User: The target is a secretion system C-terminal sorting domain-containing protein from unclassified Ignavibacteria: MNLTKNTDTNHLVPTEFYLCQNYPNPFNEKTIIKFCVAYKTKVKLEVFNSEGKMIKTLLDEEKEAGTYEVNWNIKNLPKGDYFYQLKAGNFISRKKLTIIK
The starting design is a 90-residue minibinder: DIYLKVKIEKVKKLAEDTYLYFINFTLNGKPYKLTLEVEKKSEGKFMAAMRELKHKGKSVPLNLPAKIPAKSYDEAAKKAVEKIAEILAQ

The two are predicted to dock like this:
């Protein structure tokens, strides 16, 4: 009987991609965006204003499977609603964040 | 034998479809503090993602995003705790 440990590693890394809601939200200066990567892939995390224009690239690099956090300190951005989007391989997720000052 | 006691201490709305749950649970006498994000994807379909899991002030390395079939946010949160407890009890 071959009882392998390969199945025991799935709880150490995410088995699914996921984009968390930023926290705090709303926020006035700093927020954290957490996301999960299920397998090694190119990851882009971008922020868009309410008109759909990209205003910031927070991350654009290859990542191994794992859980990651990006700290975002805003500078000179108007209060209001924004969108942030994670693209990771075929996974795409977009969420709204709100800046209050 | 698994003895699981769950108490939802606080729920905070993060977005229209997303809530943050602050949960204390005890698994076989061991207390844990969980911060859990629960997002409704569609009727009956939720995603639960662990933001933080602590035991006696120390972070516990465990990863969960998981699809949770449920009828409500609260049900999804409780099912997510059950899944976490099963992993911890292995």
How does it sit?

Model: All structures and binding effects here are computed, not measured. The binder's strands cover target Y18, Q21 and Y23. Binder E37 and E39 both hydrogen-bond to target Y18, and E39 forms a salt bridge with target K95. Binder P65 nestles among target P14, E16, Y18 and C36, while binder N63 and I87 meet the target's H11 loop.

User: What does A15->P + E37->R do to the interaction?

Model: It is predicted to loosen it greatly. Originally, binder A15 touches target Q21, and E37 hydrogen-bonds to target Y18 and the Q21 backbone. The mutant cannot be placed reliably, so neither mutation can be singled out.

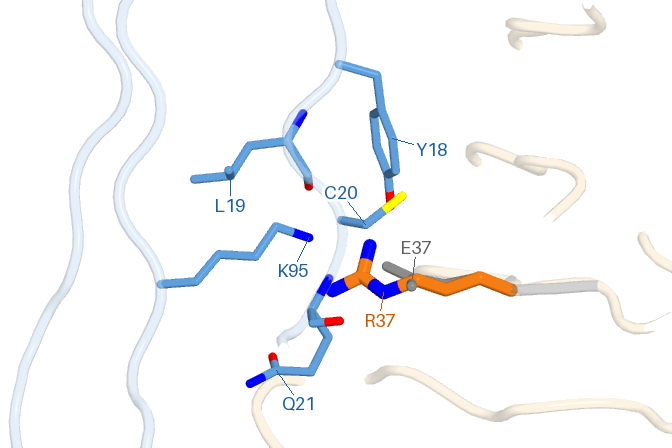
E37->R overlaid on the earlier pose, with the old side chain gray, the new one orange, and target residues including Y18, Q21 and K95 blue. Throughout, dashed lines are the polar contacts of just the one model drawn; the text follows the consensus of the predictions, so the two can differ.

User: How does R51->K + P65->I compare with the running best?

Model: Its modelled binding is weaker. Binder K51 keeps the hydrogen bond to target Q21 but loses the backbone bond to K34. Isoleucine 65 retains target Y18 and C36 but gives up P14 and E16, and the pose shifts.

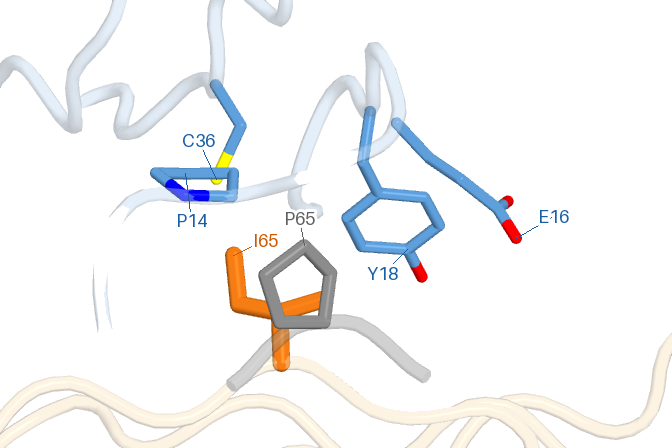
P65->I beside target P14, E16, Y18 and C36.

User: Is L20->R + E37->L + P65->K harmful or helpful?

Model: Very harmful, by prediction. No dependable pose emerges. Plausibly, charges suit neither the binder's L20 contact with target Y23 nor its P65 site, and leucine cannot supply E37's side-chain hydrogen bonds.

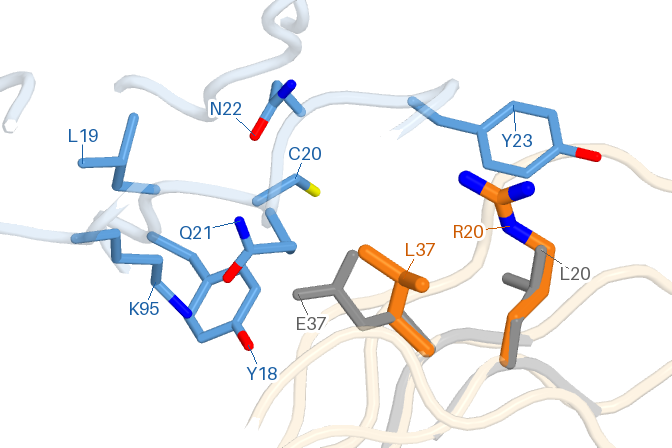
E37->L and L20->R overlaid on the earlier pose, near target Y18, Q21 and Y23.

User: True or false: R51->H + L62->F + I87->V weakens predicted binding.

Model: False, predicted binding strengthens, and this becomes the running best. In a binder loop, F62 rests against target H11, which leucine only grazed, and helix residue V87 keeps its own H11 contact. Binder H51 retains the backbone bond to target K34 but loses the bond to Q21. The aromatic contact may help, though the three mutations share the credit.

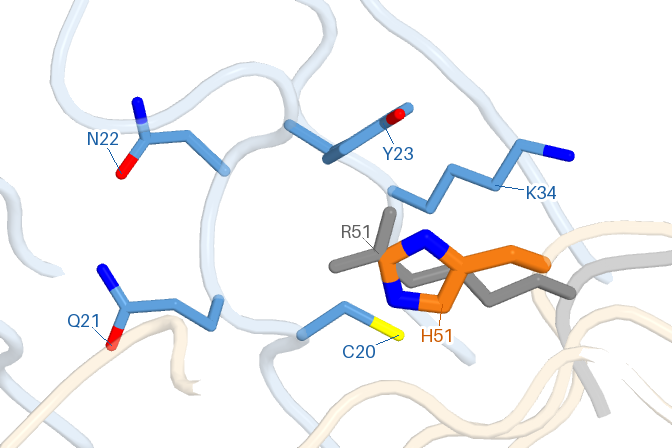
R51->H beside target C20, Q21, Y23 and K34.

User: So if I introduce E37->D + A49->N + F62->K, does binding go down?

Model: Yes, it is expected to drop sharply, with no trustworthy pose. Binder E37 and A49 both lie against target Y18, and F62 against H11. Aspartate keeps the charge but may be too short to reach glutamate's partners.

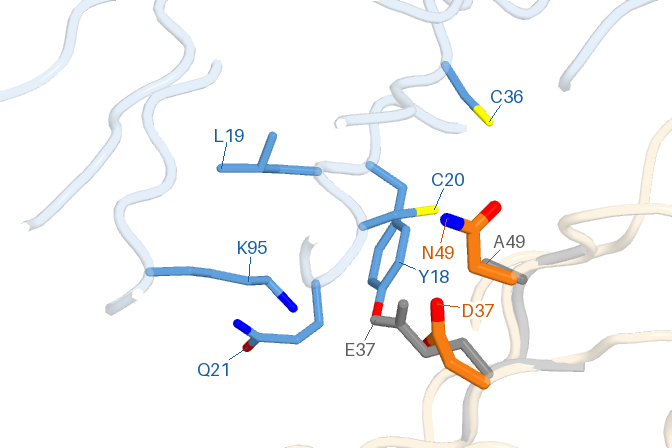
E37->D and A49->N overlaid on the earlier pose, near target Y18, Q21 and K95.

User: Would K13->Q + P65->V bind better or worse than the running best?

Model: Better, the model predicts, so both carry forward. Binder position 13 has no lasting target contact either way. Valine 65 touches the same target residues as proline, so the contacts don't explain the gain. Valine's preference for strands is one possibility.

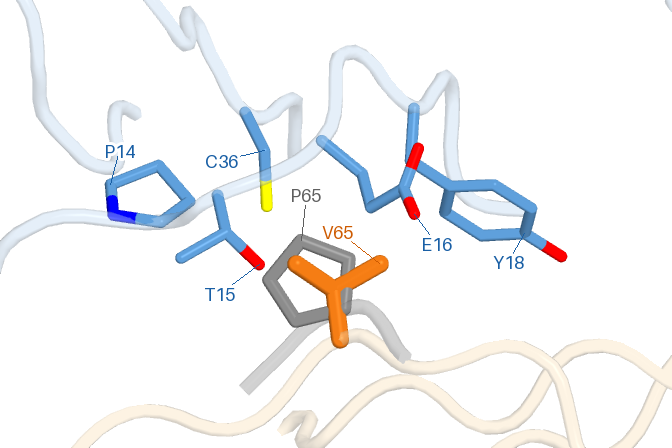
P65->V among target P14, E16, Y18 and C36.

User: What does F22->L + E37->R + V87->P do to the interaction?

Model: It loosens it severely in the prediction. Binder R37 loses glutamate's hydrogen bond to target Y18 and the salt bridge to K95 that it makes in the running best. The pose shifts, and binder H51 loses its bond to target K34. Proline may also strain the binder's helix.

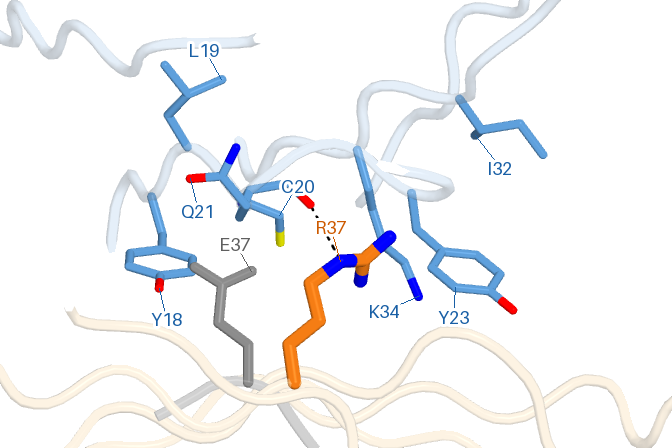
E37->R near target Y18, C20 and Q21.

User: Describe how V87->T + A89->V binds compared with the running best.

Model: Computed binding is about the same, so neither is kept. On the binder's helix, T87 only brushes target H11, and position 89 makes no consistent contact. Binder N63 gains contact with target P14, perhaps compensating.

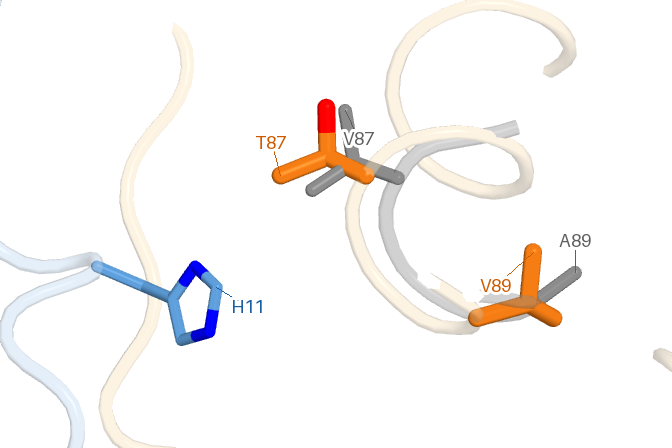
V87->T and A89->V with target H11.

User: Is L14->Y + E39->L + V87->M harmful or helpful?

Model: Strongly harmful, according to the model. Binder L39 cannot make glutamate's hydrogen bond to target Y18 or salt bridge to K95. Binder Y14 loses target Y23, M87 moves from target H11 to L12, and the pose shifts, so any of the three could contribute.

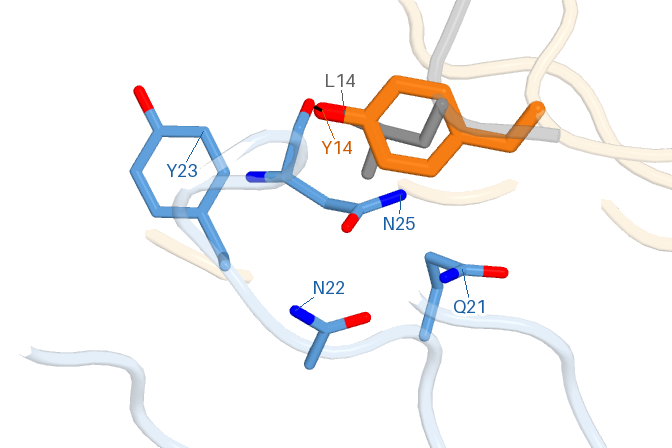
L14->Y beside target Q21, Y23 and N25.

User: True or false: V65->M + V87->S weakens modelled binding.

Model: True, it is predicted to be much weaker. Binder M65 keeps target E16 and Y18 but loses P14 and C36, suggesting that a long side chain fits poorly. Binder S87 touches target K5 instead of H11.

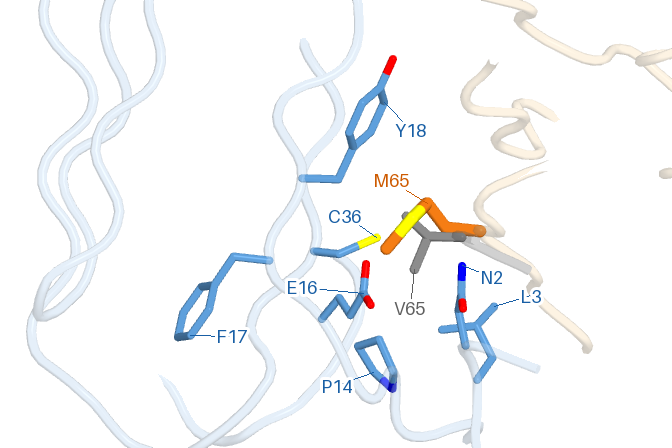
V65->M near target P14, E16, Y18 and C36.

User: If I introduce L14->P, does binding go down?

Model: No, predicted binding goes up, making this the running best. The binder's new proline keeps target Q21 and the backbone bond to N25 but gives up Y23. Binder F22 now lies against that tyrosine, and H51 against target C20 and K34. Proline may hold its loop in a shape that seats the strands better.

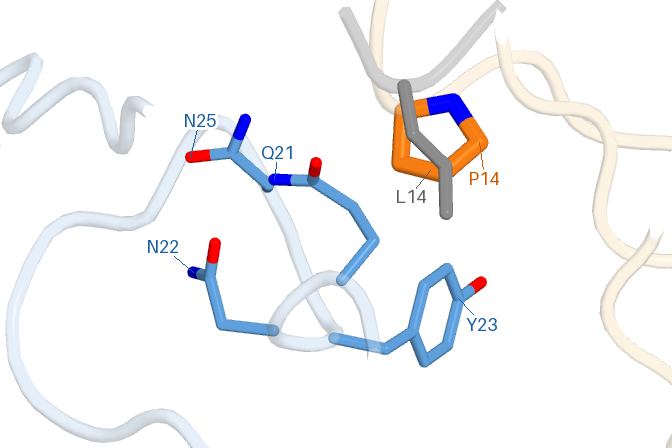
L14->P beside target Q21, Y23 and N25.

User: Would E39->R bind better or worse?

Model: Far worse, by prediction. Arginine still hydrogen-bonds to target Y18, but puts a positive charge beside target K95 where there was a salt bridge. Binder E37 loses its bridge to K95 too. Charge repulsion is the likely cause.

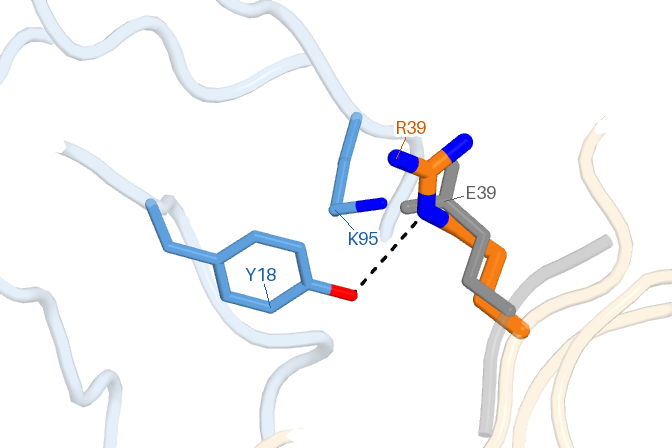
E39->R with target Y18 and K95.

User: What does F62->M do to the interaction?

Model: Nothing notable: the modelled interaction holds, and F62 stays. Methionine only skims target H11 and L12, so the binder's ring contact with H11 appears dispensable.

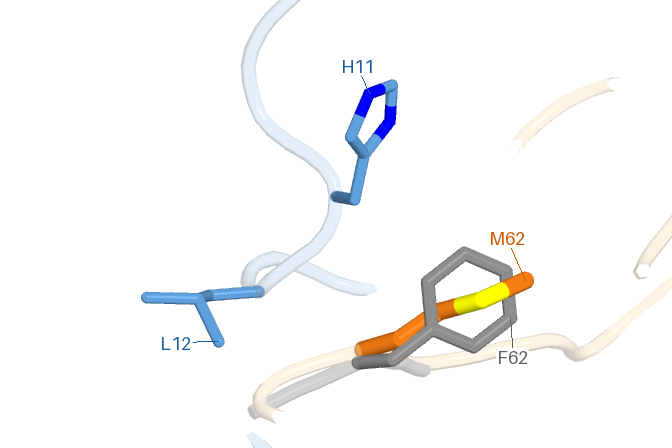
F62->M beside target H11 and L12.

User: How does E37->Q compare with the running best?

Model: It is predicted to bind far more weakly. Glutamine keeps the hydrogen bonds to target Y18 and the Q21 backbone, but loses the K95 salt bridge and the packing against Y18, and the binder shifts. The side chains are similar in size, which points to the negative charge.

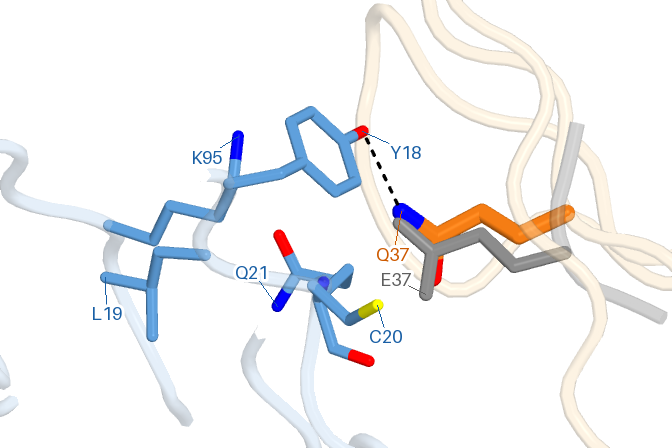
E37->Q near target Y18, Q21 and K95.

User: Is K12->Y + V65->N harmful or helpful?

Model: Very harmful, the prediction says. Binder Y12 keeps target Y23 and adds a hydrogen bond to the N25 backbone, but binder N65 hardly reaches valine's partners, and the pose moves. A polar amide probably suits that partly nonpolar site poorly.

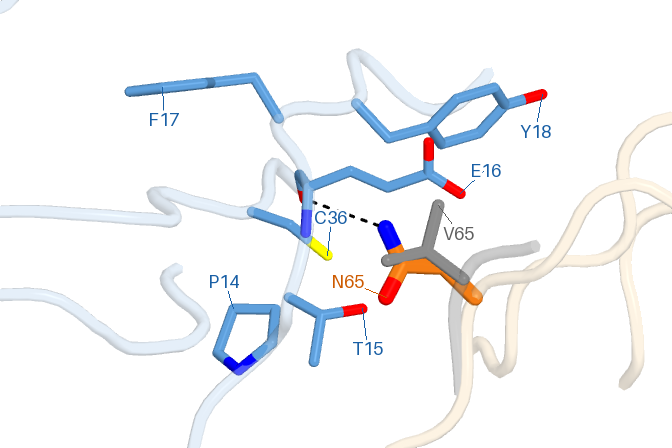
V65->N near target P14, E16, Y18 and C36.

User: True or false: E37->W weakens computed binding.

Model: True, computed binding falls steeply. Tryptophan lies against target C20, Q21 and Y23, but the hydrogen bonds and K95 salt bridge disappear. Bulk seems no substitute for that polar network.

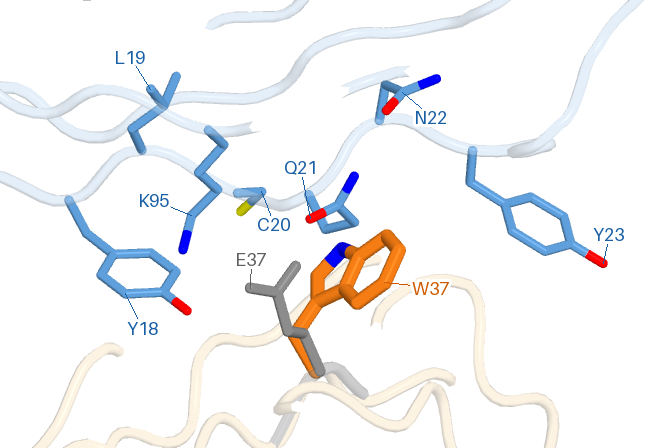
E37->W near target Y18, C20, Q21, Y23 and K95.

User: And if I introduce P14->Q in the binder, does binding go down?

Model: Yes, a large drop is predicted. Glutamine still touches target Q21 but loses the backbone bond to N25. The pose shifts, parting binder K12 from target Y23 and binder A15 from target Q21. Loop shape may matter, though flexibility alone cannot explain it, since leucine also made that bond.

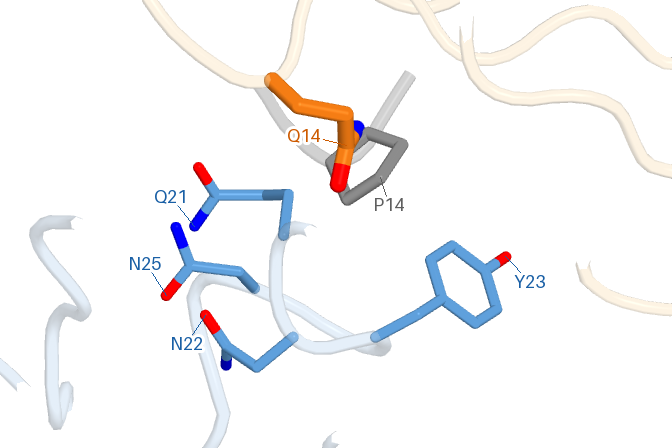
Binder P14->Q beside target Q21, Y23 and N25.

User: Which design comes out best overall?

Model: The one carrying K13->Q + L14->P + R51->H + L62->F + P65->V + I87->V, with a confidently modelled interface and far better predicted binding than the start: DIYLKVKIEKVKQPAEDTYLYFINFTLNGKPYKLTLEVEKKSEGKFMAAMHELKHKGKSVPFNLVAKIPAKSYDEAAKKAVEKIAEVLAQ

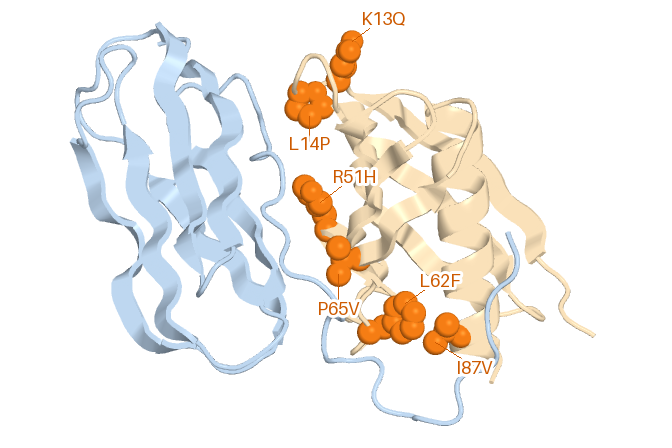
The final complex, with the target pale blue, the binder pale orange and side chains that differ from the start as orange spheres.

User: What does this target want from a binder?

Model: The predictions favor glutamates at binder positions 37 and 39, each hydrogen-bonding to target Y18 and pairing with K95. Every mutant that replaces either fares far worse, including the single change to glutamine at 37.

They also favor proline at binder position 14, with its backbone bond to target N25, while binder K12, L20 and F22 cover target Y23. Position 65 seems to need a compact nonpolar side chain such as valine against target P14, E16, Y18 and C36, although it never changes alone. Binder H51 and N63 add backbone hydrogen bonds to target K34 and H11, respectively. Nearby, binder position 62 tolerates methionine, and 87 appears to tolerate threonine.

The predictions argue against positive charge near target K95, neutral replacements for either glutamate, glutamine at binder position 14, and long or polar side chains at 65.